# Fitting a nanobody to the helices of a DUF721 protein

The surface this nanobody covers is mostly helical, with hydrophobic side chains set among charged and polar ones. It belongs to a DUF721 domain-containing protein from Candidatus Yanofskybacteria. Every structure and outcome here is computed, and none has been measured.

Target sequence: MFKSLNSRIAKKYGKIAKIQNTNIEIEKSFKSFMTEQFGPVAKNISCTVVYDNKANYAVFKFTNKTAANELSLRINELKRFLDKSGLKIGRIIIQ

Starting nanobody: QVQLQESGGGLVQPGGSLRLSCAASGTLLKDKRVGWYRQAPGKERELVASISYKGRATYAESVEGRFTISRDNVKNTLYLQMNSLKPEDTAMYYCRDALADSWGQGTQVTVSS

Predicted structure:
């Protein structure tokens, strides 16, 4: 009984940690993608990434409209780049 | 003042070829993230081909194997070689720095039998 409760708690923490790790991995992979595409100026492009694990989509929010518009033209390329990193995102939303 | 000027468009039959040029002045193309974009009537602009900061060429699926992007640093010119042209390639084609704020006038490509 005690072992079963601990197993359920550990399973729940493992799921929460996996969700947080996925967000971190998406951000790291996205920064690498931006650096490959745009070089050092990518540091000046502010973007917030939020991953919805239940619906399997990622929202990329930009403060710079030009960068947002350009990324929207590269969604398939970004999706392939993330997939090569082991991040299989069902849908990408640019804001 | 940085300027990118598109040329080389025209009317061509299906299966034909065209070579688009993008001449740059006021900057060196090797220092920019430039690509070819197109917009067909009633459709949104799409990225056709680009050269990334690290020099990797990528293509839209619809043109892969038929189009080739290249850069001539001596002439400071970006090219798009378009082979095996199809009616669906009909569009206004634009050369642009990926992070530019504006679009040029473009060069019209019309593929018609």

Residues are numbered sequentially along each chain, with no antibody numbering scheme. Each round makes substitutions in the working design, the best nanobody so far, and is compared with it.

## 1. What happens with S52D + T58D + L99V?

Predicted affinity falls. Originally, CDR2's S52 rests on target Q37 and T58 hydrogen-bonds to target E77, while CDR3's L99 lies against target F38 and I45. The variant has no reliable binding pose. The aspartates may be repelled by nearby target glutamates, and valine may be too short.

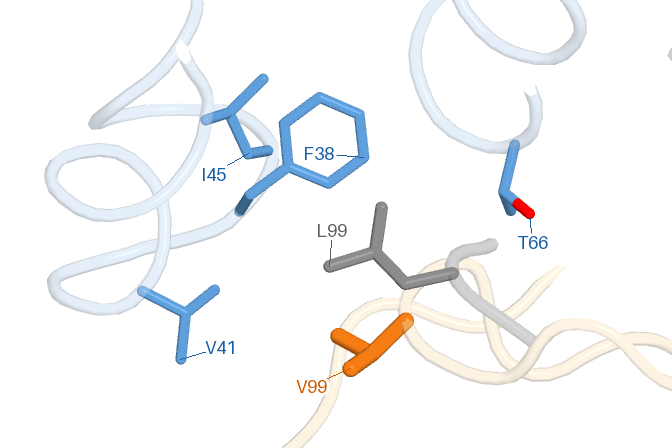
L99V, laid onto the earlier pose near target F38, V41, I45 and T66, with the old side chain gray, the new one orange and target residues blue. Only one of the repeated predictions is pictured each time, with dashes for its possible hydrogen bonds; the discussion ignores those that don't recur across predictions.

## 2. How does R96I + L99I fare?

This CDR3 pair scores below the working design. Isoleucine cannot reproduce R96's salt bridge to target E70, and at 99 it branches closer to the backbone than leucine does. Either could explain why the model cannot place the variant with confidence.

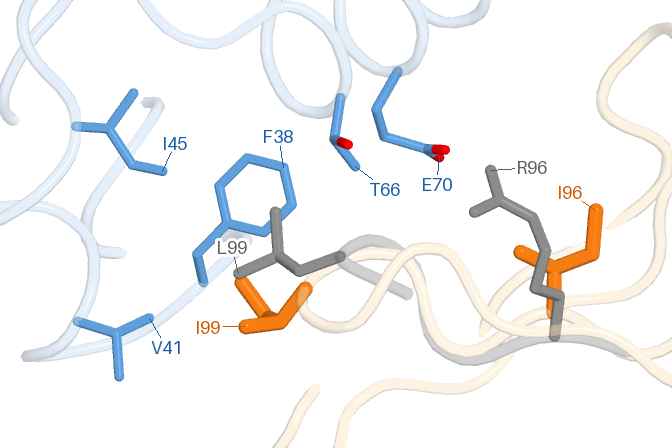
R96I + L99I, laid onto the earlier pose near target F38, I45 and E70.

## 3. What does R33W + Y53V do?

The result is a predicted loss. R33, in CDR1, leans on target Q37 and F38. Y53, in CDR2, covers target F38, G39 and P40 and makes backbone hydrogen bonds with E36 and Q37. No dependable pose emerges, perhaps because tryptophan crowds one spot while valine underfills the other.

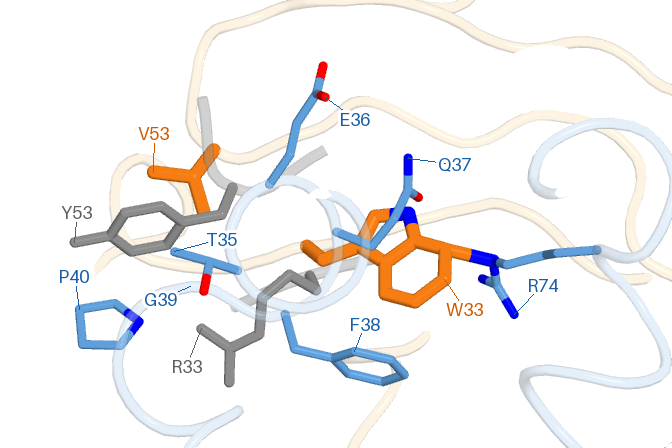
R33W + Y53V beside target Q37, F38, G39 and P40.

## 4. And S52T + Y53S?

These CDR2 substitutions are expected to hurt, and the pose is again uncertain. Threonine adds a methyl beside target Q37. Serine keeps a hydroxyl at 53 but lacks the ring that covers target F38 through P40, plausibly the bigger change.

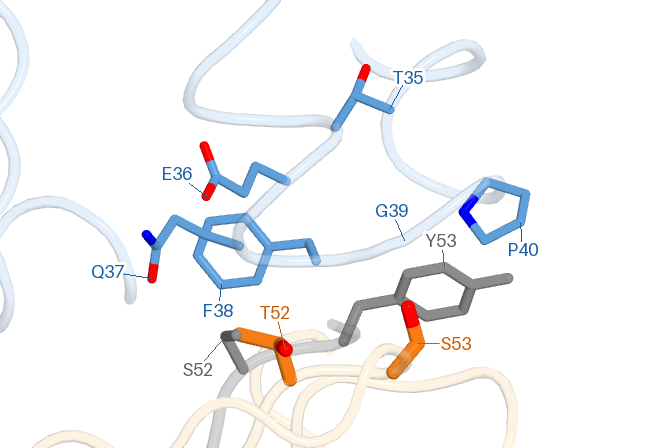
S52T + Y53S near target E36 through P40.

## 5. What comes of Y53M + L99M?

Predicted affinity decreases, with no convincing pose. Both original residues touch target F38. Methionine is also hydrophobic, but its flexible chain may be a poor stand-in for a flat ring or a branched tip.

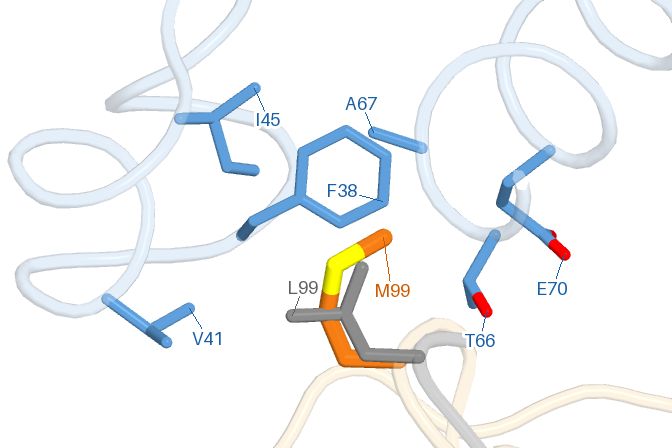
L99M near target F38, V41 and I45.

## 6. What about R33A + R56S + A98S?

This brings a large predicted gain and becomes the working design. A33 keeps the contact with target F38 but lets go of Q37. In CDR2, S56 gives up arginine's salt bridge to target E36 and finds no lasting partner. In CDR3, S98 still sits against target F38 and E70 and adds a hydrogen bond to R74.

Removing long, positive side chains may ease crowding, or repulsion between R33 and target R74, but no single substitution can take the credit.

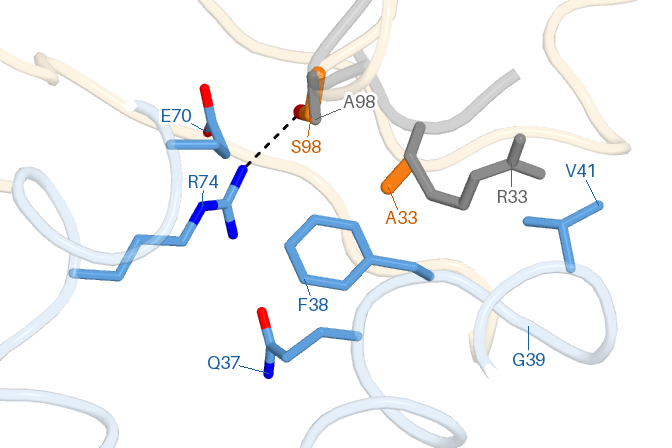
R33A + A98S among target Q37, F38, E70 and R74.

## 7. Where does R96Q + S98A + D101P lead?

This CDR3 trio scores below the working design. Q96 loses the salt bridge to target E70 and only grazes T66. A98 drops the hydrogen bond to target R74, and P101 drops aspartate's bond to T66. The pose shifts: framework Y37 leaves target E70 and L73, while the nanobody's L47 and S50 move onto E70 and its T58 onto L73. Losing the charge at 96 may be what unseats it.

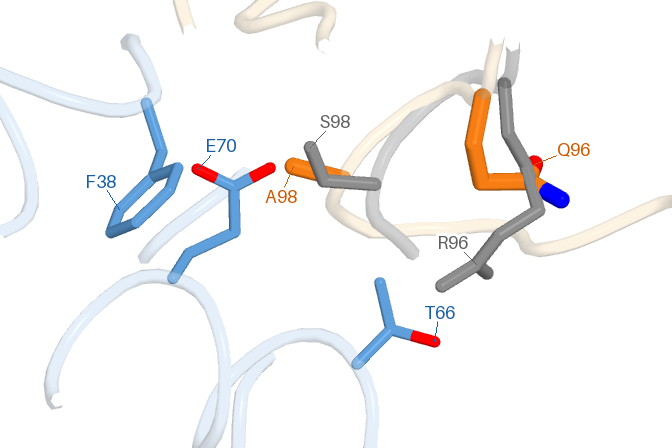
R96Q + S98A near target F38, T66 and E70, with the old binder laid onto the new pose.

## 8. What is the effect of A33Y + S50W?

Predicted affinity falls sharply, and no trustworthy pose remains. A33 sits against target F38, and CDR2's S50 just brushes target R74. There may be too little room for large rings in place of both.

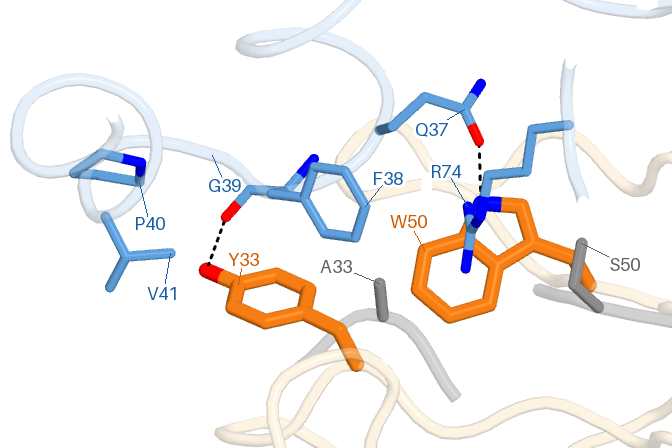
A33Y + S50W near target Q37, F38 and R74.

## 9. How does L99Y + D101S turn out?

It is a large predicted loss, with no clear placement. Tyrosine may be too bulky for leucine's spot by target F38 and I45. Serine also replaces the aspartate that hydrogen-bonds to target T66, so the cause stays ambiguous.

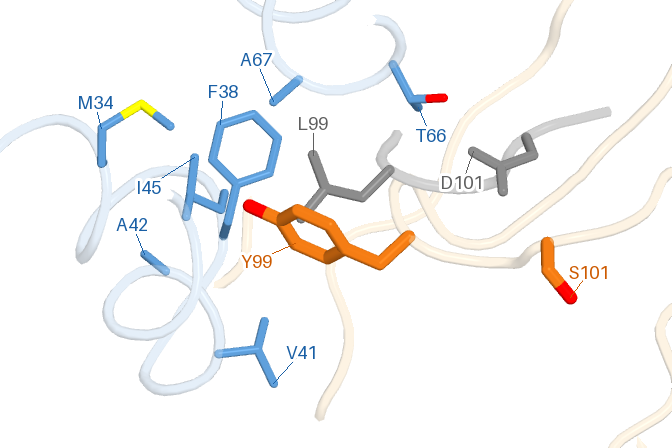
L99Y + D101S near target F38, I45 and T66.

## 10. What follows from S50F + Y53G?

The variant scores far below the working design and lacks a credible pose. Phenylalanine puts bulk near target R74, while glycine removes the ring lying across target F38 through P40 and probably loosens CDR2.

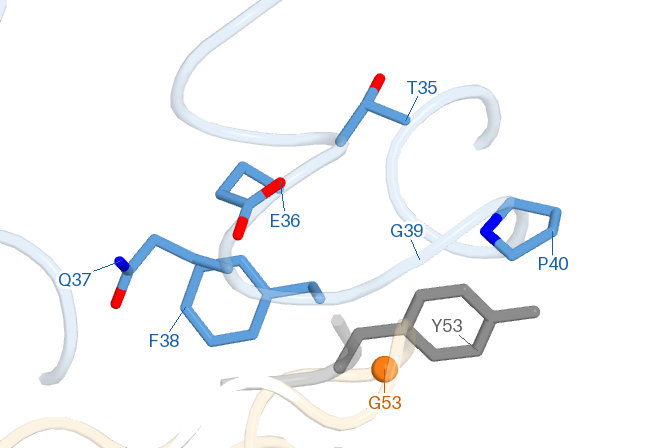
Y53G beside target F38, G39 and P40.

## 11. What does T58N + D101P bring?

Predicted affinity rises, and both substitutions carry forward. T58 now only skims target E77, whereas asparagine's longer amide side chain hydrogen-bonds to it. P101 gives up the hydrogen bond to target T66, and the nanobody's K54 loses a backbone bond to target E36. The new E77 bond or a stiffer CDR3 may outweigh those losses.

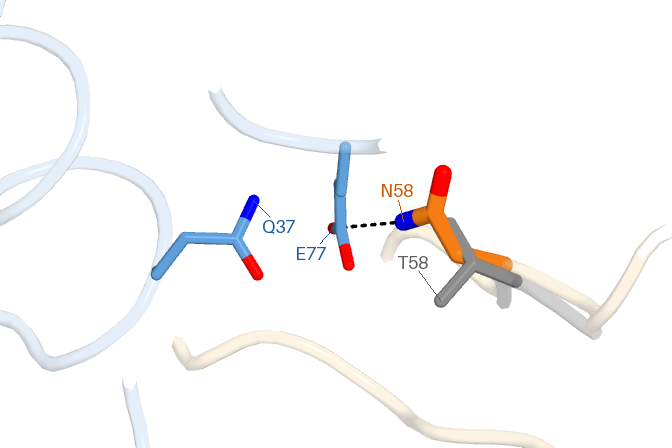
T58N with target Q37 and E77.

## 12. How about S52E + P101N?

Predicted affinity decreases steeply. E52 hydrogen-bonds to target Q37, N101 restores a bond to T66, and the nanobody's Y37 and Y53 gain bonds to R74 and E36, respectively. However, E52 brings negative charge close to target E36, and L99 slips off target I45. Charge repulsion is a plausible cost that extra hydrogen bonds fail to repay.

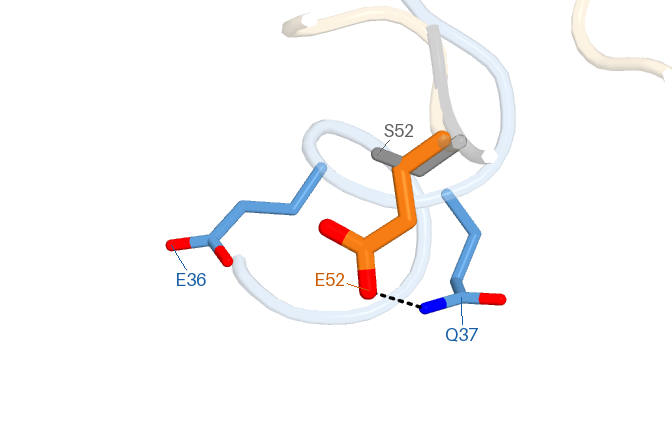
S52E next to target E36 and Q37.

## 13. What changes with A33L + A57I?

Predicted affinity holds about level, so the working design stays. L33 reaches beyond target F38 to Q37 and R74, while CDR2 position 57 makes no lasting contact either way. The nanobody's S50 and S52 gain hydrogen bonds to target R74 and E36, respectively. But the R96–E70 salt bridge, the S98–R74 bond and L99's contact with I45 disappear, and the trades seem to cancel.

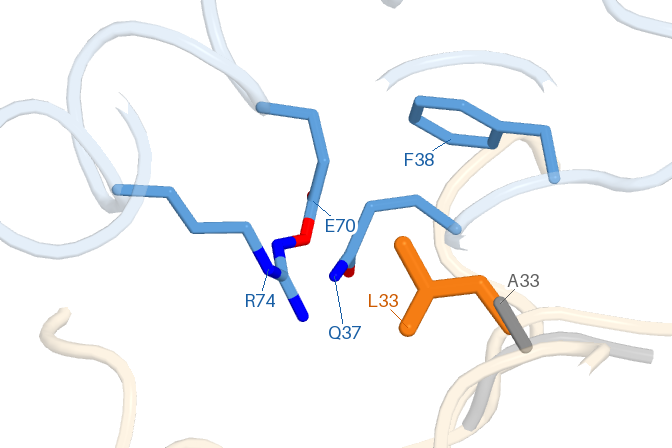
A33L among target Q37, F38 and R74.

## 14. What do we get from S50R + A100P?

The prediction is essentially unchanged, and neither substitution is kept. Where serine hardly reaches the target, R50 forms a salt bridge with E77 and hydrogen-bonds to the L73 backbone, but presses against the like-charged R74. CDR3's P100 grazes target T66, as alanine does. The nanobody's S52 and K54 gain bonds to target E36, while Y37 loses E70 and L73, which may offset the gains.

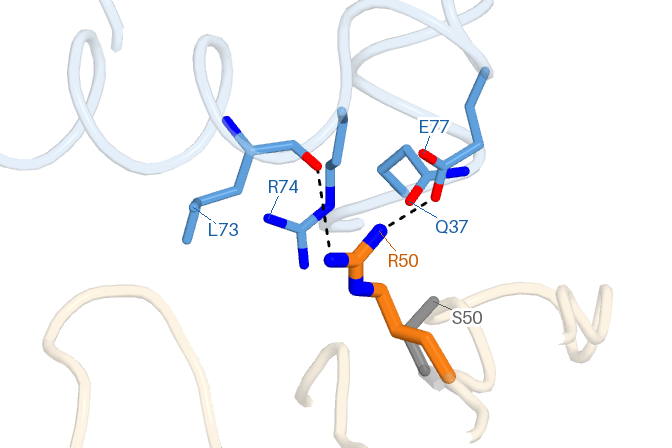
S50R near target L73, R74 and E77.

## 15. How does S52T + Y53F compare?

It scores below the working design. T52 rests on target Q37 as serine does. F53 preserves the contacts with target F38 through P40 and the backbone bond to Q37, adding another to E36. These contacts do not explain the loss, though the retained pose suggests that a ring suits position 53.

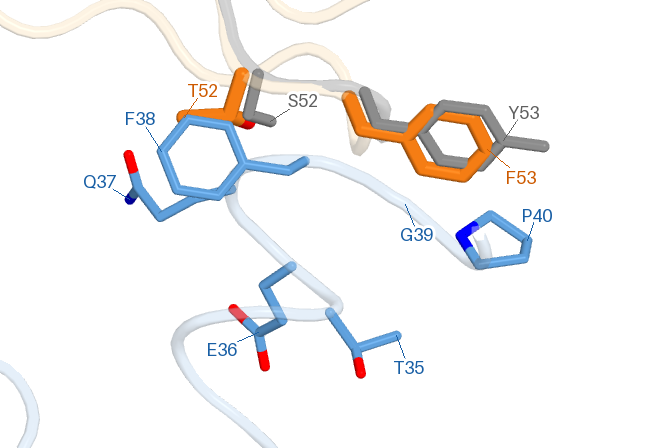
S52T + Y53F along target E36 through P40.

## 16. What results from Y53L + K54R?

A large predicted loss follows, and the pose becomes unreliable. Leucine lacks tyrosine's flat face against target F38 through P40. Arginine keeps the positive charge of CDR2's K54 beside target E36, so the missing ring is the likelier cause.

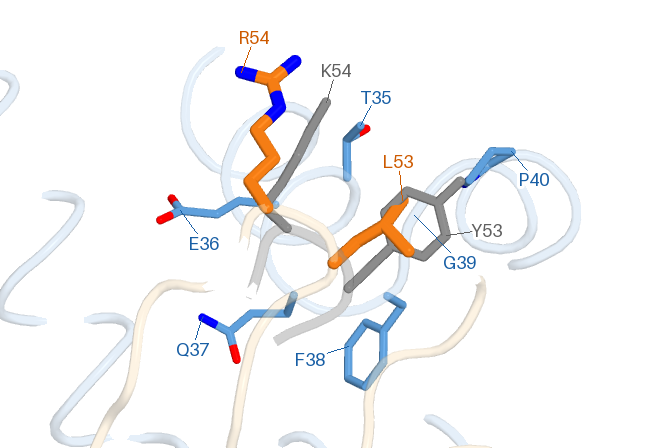
Y53L + K54R near target E36, F38, G39 and P40.

## 17. What happens with S52N + Y53N?

This pair is expected to hurt considerably, and the model finds no firm placement. Asparagine enlarges position 52 beside target Q37 and puts a small polar group at 53, probably a poor match for the nonpolar stretch from F38 to P40.

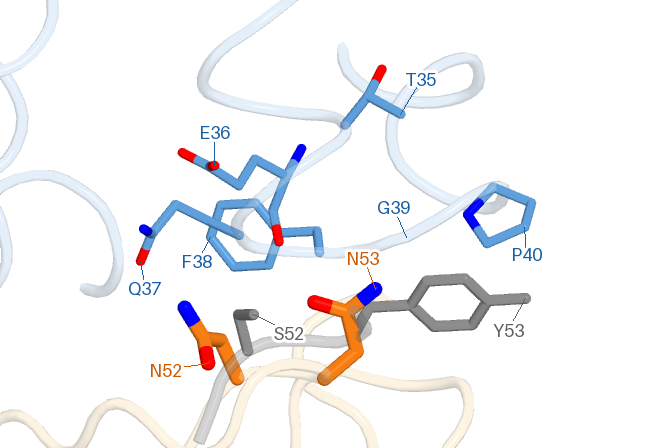
S52N + Y53N near target Q37 through P40.

## 18. What does A57I + S98A do?

Predicted affinity increases, and this becomes the working design. I57 still has no lasting target contact. S98 touches target E70 and hydrogen-bonds to R74, whereas A98 gives up that bond and nestles against both F38 and E70. In CDR2, S52, K54 and S56 all gain hydrogen bonds to target E36.

Better packing on F38 or a subtly repositioned CDR2 could be responsible. The return to alanine also suggests that round 6 owed more to its arginine replacements than to S98.

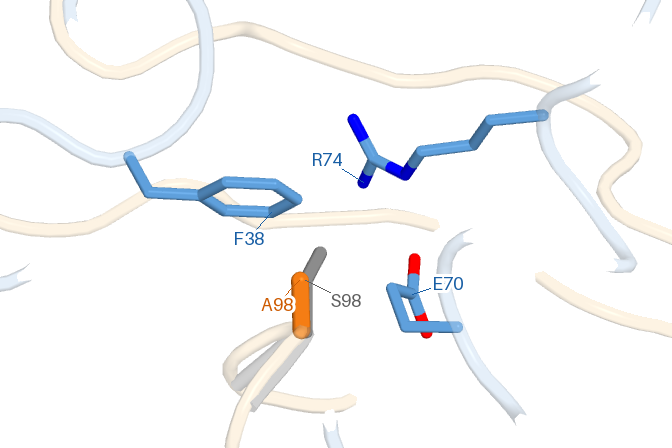
S98A among target F38, E70 and R74.

## What does this target want from a binder?

The best design carries R33A + R56S + A57I + T58N + D101P. It scores far above the start, although its predicted interface is only moderately confident.

Final nanobody: QVQLQESGGGLVQPGGSLRLSCAASGTLLKDKAVGWYRQAPGKERELVASISYKGSINYAESVEGRFTISRDNVKNTLYLQMNSLKPEDTAMYYCRDALAPSWGQGTQVTVSS

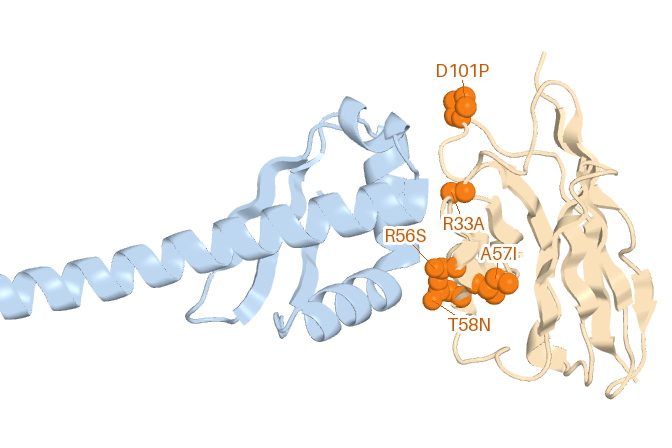
The whole final complex, with the target pale blue, the nanobody pale orange and side chains that differ from the start as orange spheres.

The predictions favor surrounding target F38 with an aromatic ring at 53, preferably tyrosine, leucine at 99, and alanines at 33 and 98. Leucine at 33 is tolerated. Every variant lacking the ring at 53 or the leucine at 99 loses a reliable pose, though each carries other substitutions too.

Around that core, they favor polar partners for the target's glutamates: serines at 52 and 56 and the K54 backbone for E36, R96 and framework Y37 for E70, and asparagine at 58, which ends up resting against E77. Framework L47 lies against target R74. Proline at 101 and isoleucine at 57 appear in predicted gains, but neither is tested alone.

The predictions argue against large rings at 33 or 50, replacing R96, and enlarging S52, especially with an acid near target E36. Extra hydrogen bonds and salt bridges do not by themselves ensure higher predicted affinity.